Nanobody design against a PTS EIIA type-4 domain-containing protein

The target is a PTS EIIA type-4 domain-containing protein from Enterobacteriaceae.

Target sequence: MEIMTNLLIVSHGNFASTLLETSEMFIGKSEIVKAINYMPEESPDLLYQKIEEAIKGNSNPDGVIIFCDMKGGSPANVAMKLASNNKNIKIVTGVNIPVIVEAITLAEDENVDELIQSLSKIIPNSVEII

Starting nanobody, numbered sequentially rather than by an antibody scheme: QVQLVESGGGLVQAGGSLRLSCAASGSIDFILLSGWYRQAPGKQRELVATIVALGTIKYADSVKGRFTISRDNAKNTVYLQMNSLKPEDTAVYYCRHRFSSGGRRFDYWGQGTQVTVSS

The two are predicted to dock like this:
Amino acid sequence: MEIMTNLLIVSHGNFASTLLETSEMFIGKSEIVKAINYMPEESPDLLYQKIEEAIKGNSNPDGVIIFCDMKGGSPANVAMKLASNNKNIKIVTGVNIPVIVEAITLAEDENVDELIQSLSKIIPNSVEII
Amino acid sequence: QVQLVESGGGLVQAGGSLRLSCAASGSIDFILLSGWYRQAPGKQRELVATIVALGTIKYADSVKGRFTISRDNAKNTVYLQMNSLKPEDTAVYYCRHRFSSGGRRFDYWGQGTQVTVSS
């Protein structure tokens, strides 16, 4: 299977791994996405290294989308620092289950630029008041 | 297991309309993506339209404004309304469903239905 994009979820605490596990209940297991948890005792420098290593660990890194829990937190700030040195890194904050499910689904057929365009249409409707 | 049943193709004059349908039957937990693709003689299969689980739709540029994809989730059925048909739309049209069942992901294609647009 050709991998068009790489997806990474980074969060305070266990949110990233739990979000991925729950999303896999809808879509089945997927190898195109990894989760990185940022625990209270860890430093931002260690988080930077973990993200950098996860990106380099992909066999065909044509680009990556880093999904973060919250804008202004260390996961997002570290991701932005990485992205400042690499135009192929895109960042999405405030991630939720619908966004991750759709991103994994579309990533098999879309490159990073196409996927970001698709997500821009998905994200505004991923949370609704009914 | 899962079976895809396509219908709605045929011969139509340019400017006319057709509606394709594709029902998925069997044990499906969650439909991730449904869509329509087409293949004209001597050409590669190309995307026509897709709809993902949340309802976001993608169209090929060549059909925007003329074709409309829709779905009925209760029947696991996807439709393609084709209006203002042109001879260039002549092709075999294939439906596609990507879905999960029993914790596994599947990507199924229909057998294809011929659409022929005469001038």
């Amino acid at each position: 299977m050709e991998i068009m994009t790489n997806l990474l979820i980074v969060s305070h605490g266990n949110f990233a791994s739990t979000l991925l596990e729950t999303s896999e209940m809808f879509i089945g297991k997927s190898e195109i996405v990894k989760a990185i948890n940022y625990m209270p005792e860890e430093s931002p420098d260690l988080l930077y290294q973990k993200i950098e290593e996860a990106i380099k660990g992909n066999s065909n890194p044509d680009g990556v989308i880093i999904f973060c829990d919250m804008k202004g937190g260390s996961p997002a700030n570290v991701a932005m620092k990485l992205a400042s040195n690499n135009k192929n890194i895109k960042i999405v904050t405030g991630v939720n289950i619908p966004v991750i499910v759709e991103a994994i689904t579309l990533a098999e057929d879309e490159n990073v630029d196409e996927l970001i365009q698709s997500l821009s249409k998905i994200i505004p409707n991923s949370v609704e008041i009914i | 297991q899962v079976q895809l049943v396509e219908s709605g193709g045929g011969l139509v004059q340019a400017g006319g309309s057709l509606r394709l349908s594709c029902a998925a039957s069997g044990s499906i937990d969650f439909i991730l993506l449904s869509g329509w693709y087409r293949q004209a003689p001597g050409k590669q299969r190309e995307l026509v339209a897709t709809i993902v689980a949340l309802g976001t739709i993608k169209y090929a540029d060549s059909v925007k404004g003329r074709f409309t994809i829709s779905r009925d989730n209760a029947k696991n059925t996807v439709y393609l309304q084709m209006n203002s048909l042109k001879p260039e739309d002549t092709a075999v049209y294939y439906c596609r469903h990507r879905f999960s069942s029993g914790g596994r992901r599947f990507d199924y294609w229909g057998q294809g239905t011929q659409v022929t647009v005469s001038s």

All structures and binding effects here are computed, not measured, and may be mistaken.

The first candidate is R105->I, in the binder's CDR3 loop. The arginine lies against target I27 and forms a salt bridge with E108. Is predicted binding tighter, looser or the same? Much looser, so the starting design remains the current lead. The candidate cannot be placed reliably on the target. Isoleucine offers neither charge nor side-chain hydrogen bonds, which suggests that this position needs a polar tip.

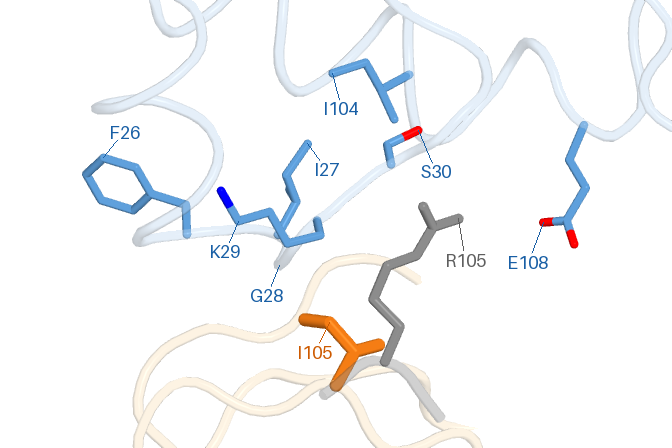
R105->I near target I27 and E108, with the old side chain gray, the new one orange and target residues blue. These views use one predicted model apiece and draw its polar contacts as dashes; the discussion ignores those that don't recur across predictions.

Binder F30 and L32, in CDR1, touch target F26 and I27 respectively. In CDR2, V52 meets target E102 and L106, and L54 meets target P98 and E102. With F30->I, L32->V, V52->K and L54->N, how would the binder fare? Likely far worse than the current lead, which stays. No dependable binding arrangement emerges. Reshaping the CDR1 side chains while making CDR2 more polar may spoil hydrophobic packing, but no single replacement can be blamed.

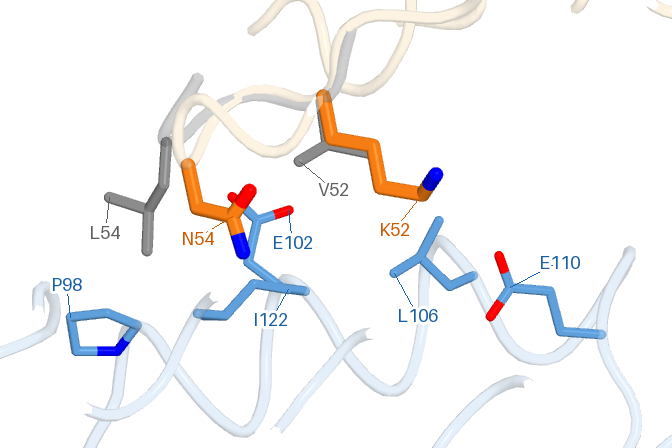
L54->N and V52->K, overlaid on the earlier design's pose, near target P98, E102 and L106.

Is L32->F alone, at the binder leucine resting on target I27, a predicted gain or loss? Seemingly neither, and it is not kept. The ring reaches target T105 as well as I27, but other contacts drop away, including the salt bridge from binder R96 to target D109. There seems to be room for a larger hydrophobic group, with no net benefit.

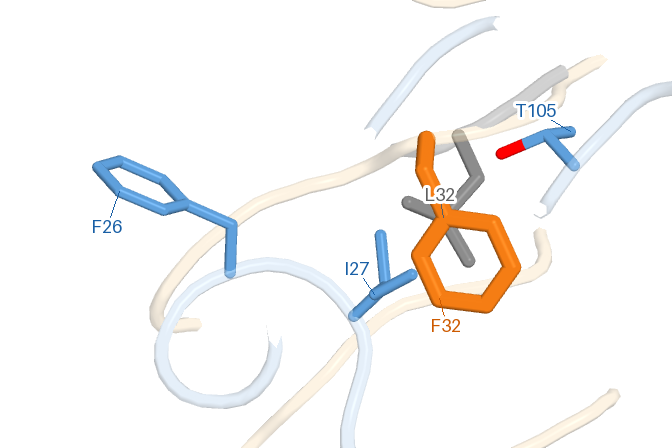
L32->F beside target F26, I27 and T105.

Binder R98, in CDR3, hydrogen-bonds to the backbone of target T105 and forms salt bridges with E108 and D109. What is the verdict on R98->K? Much tighter in the prediction, and this becomes the current lead. Lysine makes the same contacts, so they do not explain the large gain. Its more compact charged tip may simply fit better against this acidic stretch of helix.

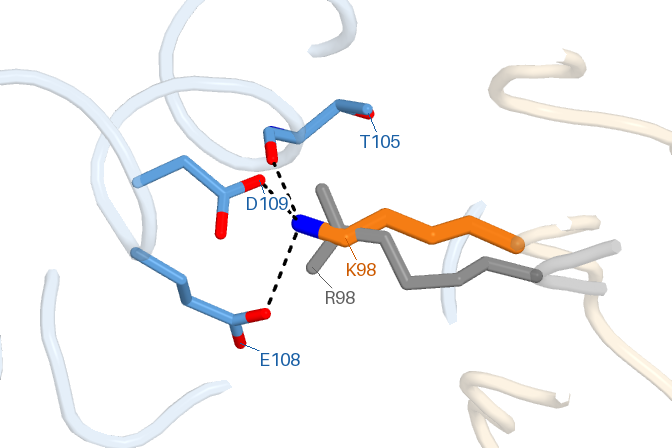
R98->K beside target T105, E108 and D109.

In CDR2, binder A53 and L54 hydrogen-bond through their backbones to target E102, and the leucine touches target P98, E102 and S126. How would A53->L with L54->F fare? Likely better than the current lead, and both are carried forward. The backbone bonds persist, binder L53 reaches target F26, and binder F54 lies against target P98, V101 and E102. The larger side chains probably bury more nonpolar surface, though their shares cannot be separated.

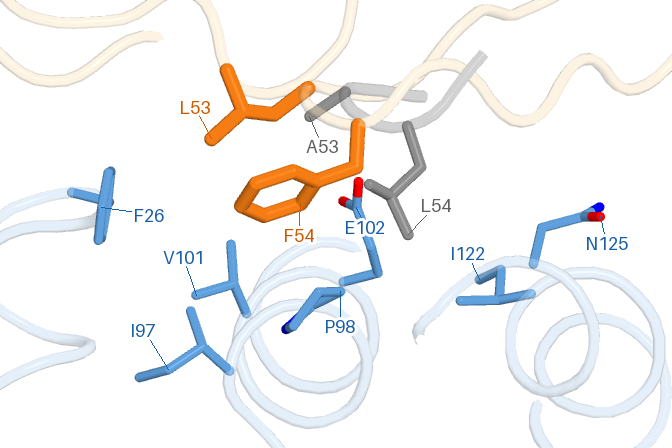
L54->F and A53->L among target F26, P98, V101 and E102.

Binder F30 rests on target F26, and binder L33 on target T105. Do F30->L and L33->T add up to a gain or a loss? A large predicted loss, so both are dropped. The new leucine still meets target F26, but the threonine only grazes T105, and binder L53 loses its hold on target F26 and E102. Smaller CDR1 side chains may fill the interface less well, with either or both responsible.

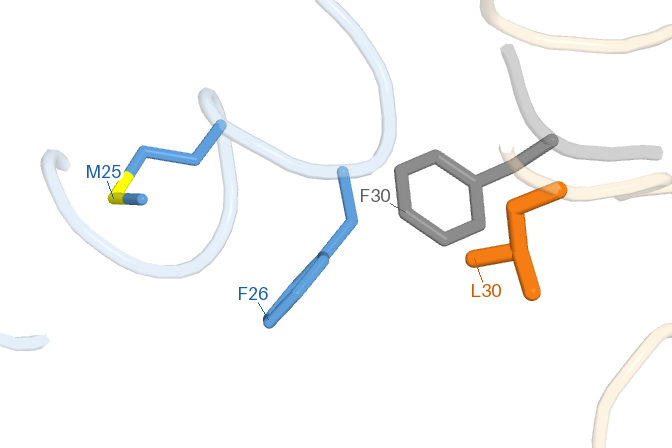
F30->L beside target M25 and F26.

Binder V52 touches target E102, while binder R105 lies on target I27 and pairs with E108. Do V52->L and R105->Q make modelled binding tighter, looser or the same? About the same, leaving the current lead in place. The leucine extends to target L106, and the glutamine stays against I27 and hydrogen-bonds to its backbone. Binder K98 loses its salt bridge to target D109. Set beside the isoleucine result, this suggests that binder position 105 can do without charge if it still makes a hydrogen bond.

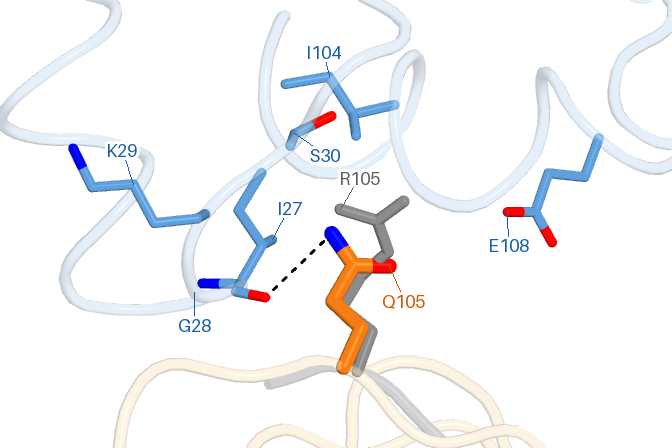
R105->Q near target I27, G28 and E108.

Suppose the binder carries F30->L, at its contact with target F26, and R105->Y, at its contact with target I27 and E108. How would it compare with the current lead? Likely far worse, and it is set aside. The leucine keeps touching target F26, but the tyrosine only brushes I27, T105 and E108. A rigid ring may be unable to place its polar group as arginine or glutamine can, although F30->L could also contribute.

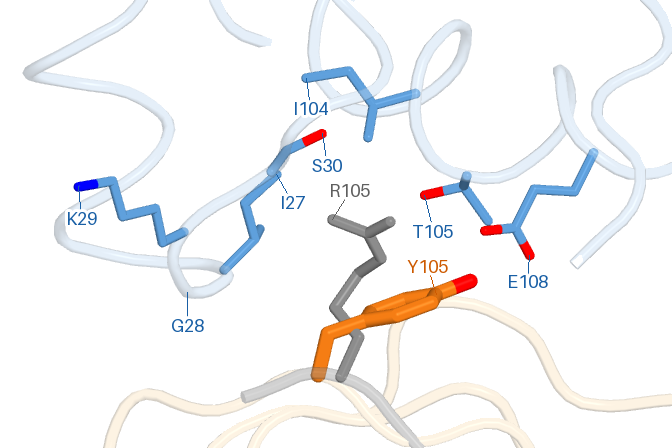
R105->Y near target I27, T105 and E108.

The next candidate combines F30->L, L53->N, S100->F and R104->T. Binder F30 and L53 touch target F26, binder S100 bonds to that residue's backbone and meets I27, and binder R104 skims target G28. Gain or loss? A heavy predicted loss, and nothing is kept. With no trustworthy model of the complex, the cause is uncertain. Phenylalanine lacks serine's hydroxyl and may crowd the target backbone, while the replacements at 30 and 53 may leave target F26 less covered.

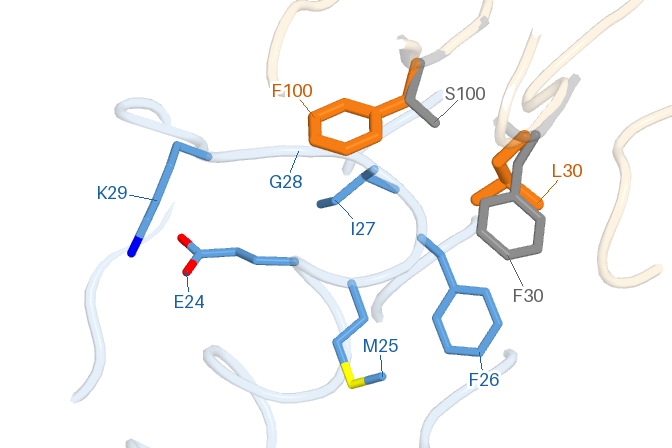
S100->F and F30->L, overlaid on the earlier design's pose, near target M25, F26 and I27.

What is the verdict on L32->M, where the binder's leucine contacts target I27? Predicted binding is about the same, so leucine stays. Methionine touches target I27 and T105, while binder L53 slips off target F26. Like phenylalanine, it seems an acceptable hydrophobic substitute whose extra reach brings no advantage.

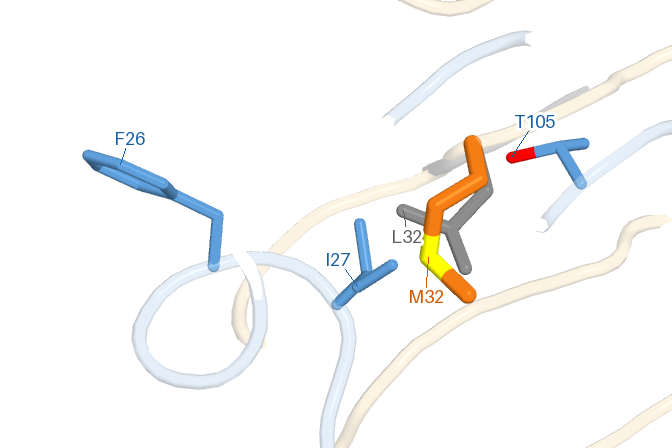
L32->M beside target F26, I27 and T105.

Binder L32 covers target I27, binder L53 and F54 cover target F26, P98, V101 and E102 between them, and binder R96 pairs with target D109. How would L32->K, L53->I, F54->I and R96->I fare together? Likely far worse than the current lead, which stands. The candidate finds no convincing position on the target. A charge beside nonpolar surface, branching close to the CDR2 backbone and removal of a salt bridge are all plausible costs.

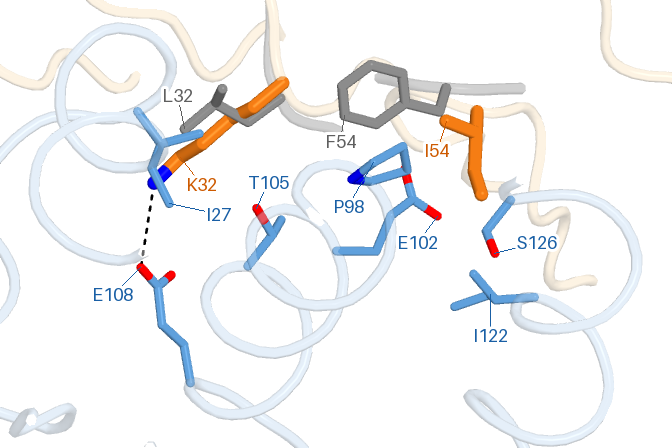
F54->I and L32->K with target I27, P98, E102 and T105.

Binder F30 touches target F26, binder S34 has no lasting target contact, binder V52 meets target E102, and binder G103 shares a backbone hydrogen bond with target K29. Do F30->Y, S34->A, V52->L and G103->L make predicted binding tighter, looser or the same? About the same, and the current lead is unchanged. Tyrosine stays on target F26 and binder L52 reaches target L106, but binder L103 only skims the surface, and binder L53 loses its contacts with target F26 and E102. Gains and losses may cancel, and another aromatic ring appears acceptable at binder position 30.

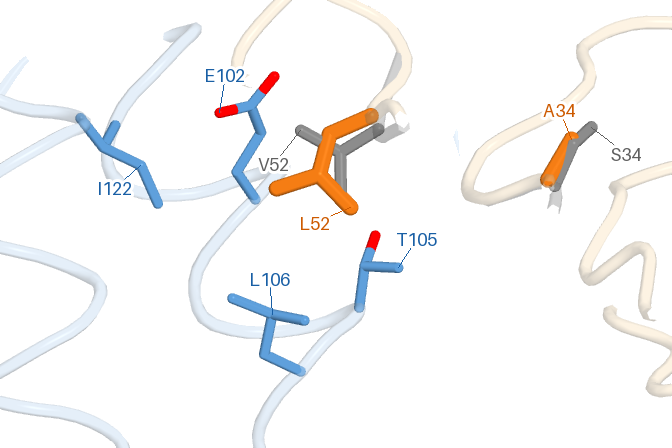
V52->L and S34->A with target E102, T105 and L106.

Binder L32 sits against target I27, and binder K98 engages target E108, D109 and the backbone of T105. Is L32->E with K98->P a gain or a loss? A large loss in the prediction, so neither is adopted. The bound arrangement is unresolved. Proline removes a positive charge and constrains the backbone, while glutamate brings negative charge toward an already acidic surface, so either could be harmful.

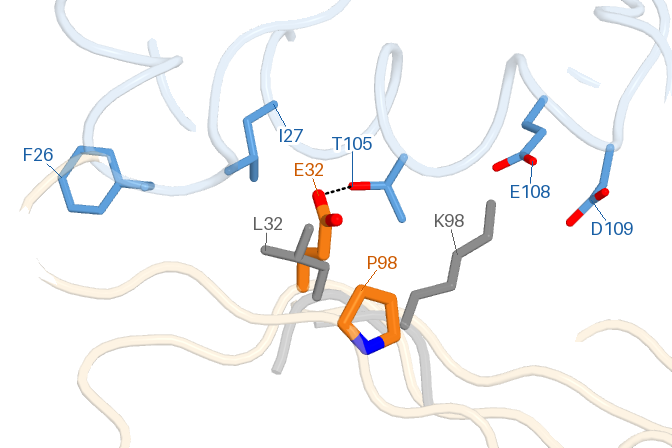
L32->E and K98->P with target I27, T105, E108 and D109.

Now take V52->L, T56->S, S100->T and R105->Q. Binder V52 touches target E102, and binder T56 touches target I122. Binder S100 and R105 both meet target I27, the serine also bonding to the F26 backbone and the arginine pairing with E108. How would this candidate fare? Likely better, and all four enter the current lead.

Binder L52 reaches target L106, and binder S56 hydrogen-bonds to target E102. The threonine preserves the contacts at position 100, and the glutamine bonds to the backbone of target I27. Binder F54 gains target F26 and I97, and a backbone bond to target E102 appears at binder G55 as the one from L53 disappears. Because V52->L with R105->Q makes little difference by itself, the replacements at 56, 100 or both probably tip the balance, perhaps in concert with that pair.

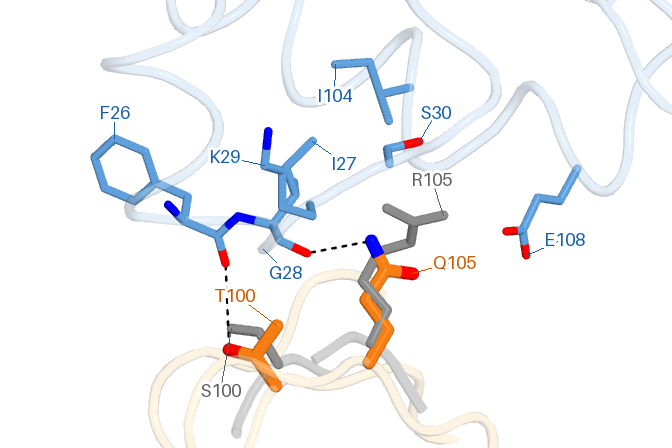
R105->Q and S100->T near target F26, I27, G28 and E108.

Binder F54 lies against target F26, I97, P98, V101 and E102, while binder G103 lightly brushes target G28 and K29. What is the verdict on F54->K with G103->S? Predicted binding is much looser, and both are discarded. Lysine forms a salt bridge with target E128 and keeps P98, but gives up F26, I97 and V101, and binder G55 and S56 lose their bonds to target E102. The serine makes as little contact as the glycine. The likelier cause is lost hydrophobic packing at binder position 54, which the new salt bridge apparently cannot repay.

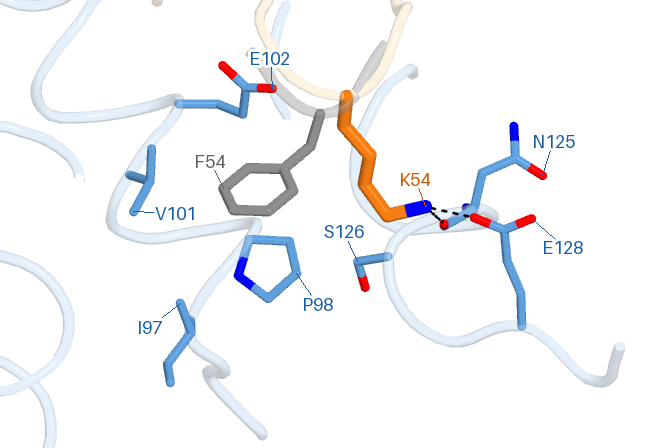
F54->K among target I97, P98, V101, E102 and E128.

Binder L32 and T100 rest on target I27, the threonine also bonding to the F26 backbone. Binder R96 pairs with target D109, and binder Q105 bonds to the backbone of target I27. Are L32->V, R96->Y, T100->M and Q105->F together a gain or a loss? A large predicted loss, so the current lead holds. The modelled complex is too uncertain to read. Replacing polar partners with bulky, less polar groups may undo the CDR3 contacts, and valine may be too short to cover target I27.

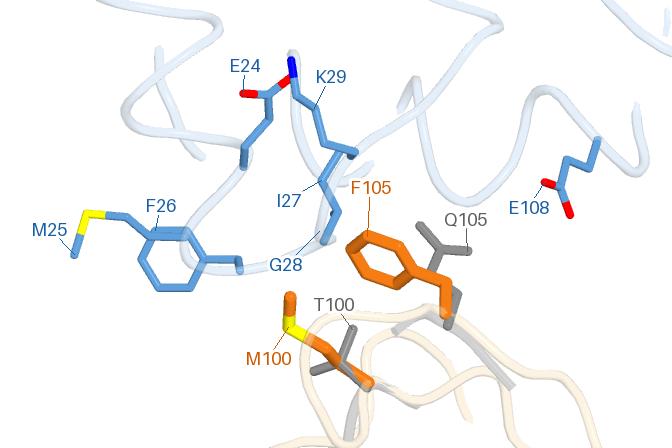
Q105->F and T100->M, overlaid on the earlier design's pose, near target F26, I27 and G28.

Binder L52 touches target E102 and L106, and binder K58 forms a salt bridge with target E110 and a hydrogen bond with S118. How would L52->M with K58->R fare? Likely worse than the current lead, and neither is kept. Both positions retain their contacts and methionine adds target I122, but binder G55 loses its backbone bond to target E102. A small shift of CDR2 may be responsible, though the contacts give no clear explanation.

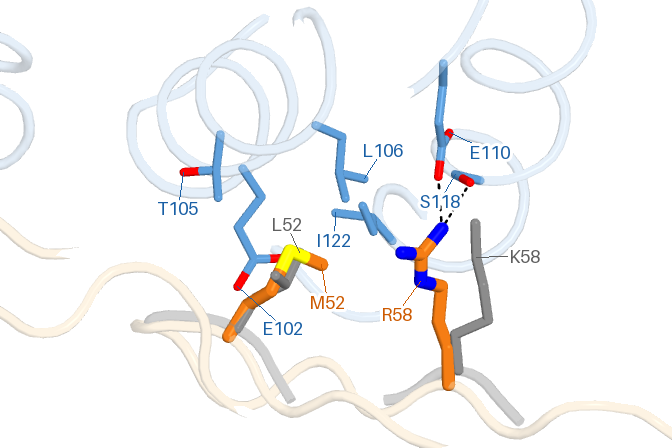
L52->M and K58->R near target E102, L106, E110, S118 and I122.

The best design overall carries V52->L, A53->L, L54->F, T56->S, R98->K, S100->T and R105->Q. It is predicted to bind far better than the start, with a confidently modelled interface.

Final nanobody: QVQLVESGGGLVQAGGSLRLSCAASGSIDFILLSGWYRQAPGKQRELVATILLFGSIKYADSVKGRFTISRDNAKNTVYLQMNSLKPEDTAVYYCRHKFTSGGRQFDYWGQGTQVTVSS

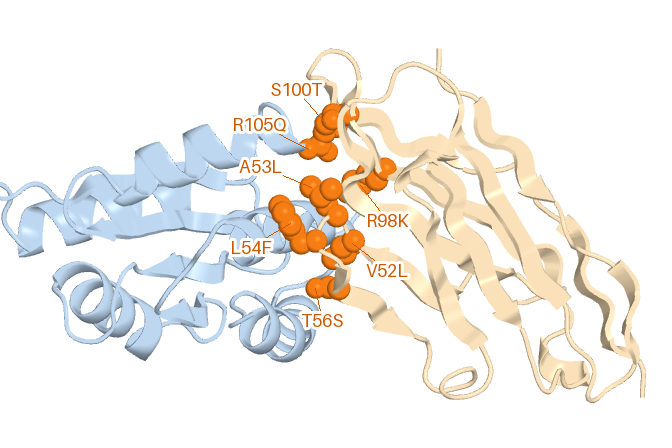
The whole final complex, with the target pale blue, the binder pale orange and side chains that differ from the start as orange spheres.

The predictions favor a binder that covers the target's nonpolar surface and supplies polar partners around it. An aromatic ring at binder 30 and leucines at 33, 52 and 53 meet target F26, T105 and L106. Binder 32 accepts leucine, methionine or phenylalanine against target I27, and binder F54 spans target F26, I97, P98 and V101. Target E102 is held by the binder's backbone at 54 and 55 and by S56.

The acidic run of target E108, D109 and E110 is matched by binder K98, R96 and K58, with lysine at 98 the clearest single predicted gain. A small hydroxyl side chain at binder 100 bonds to the backbone of target F26, and a flexible polar one, glutamine or arginine, suits binder 105. The predictions disfavor nonpolar or aromatic residues at binder 105, charges at 32 or 54, smaller side chains at 30, 32 or 33, bulk at 100, and loss of positive charge at 96 or 98. Apart from R105->I, those warnings come from combined replacements, so each is less certain on its own.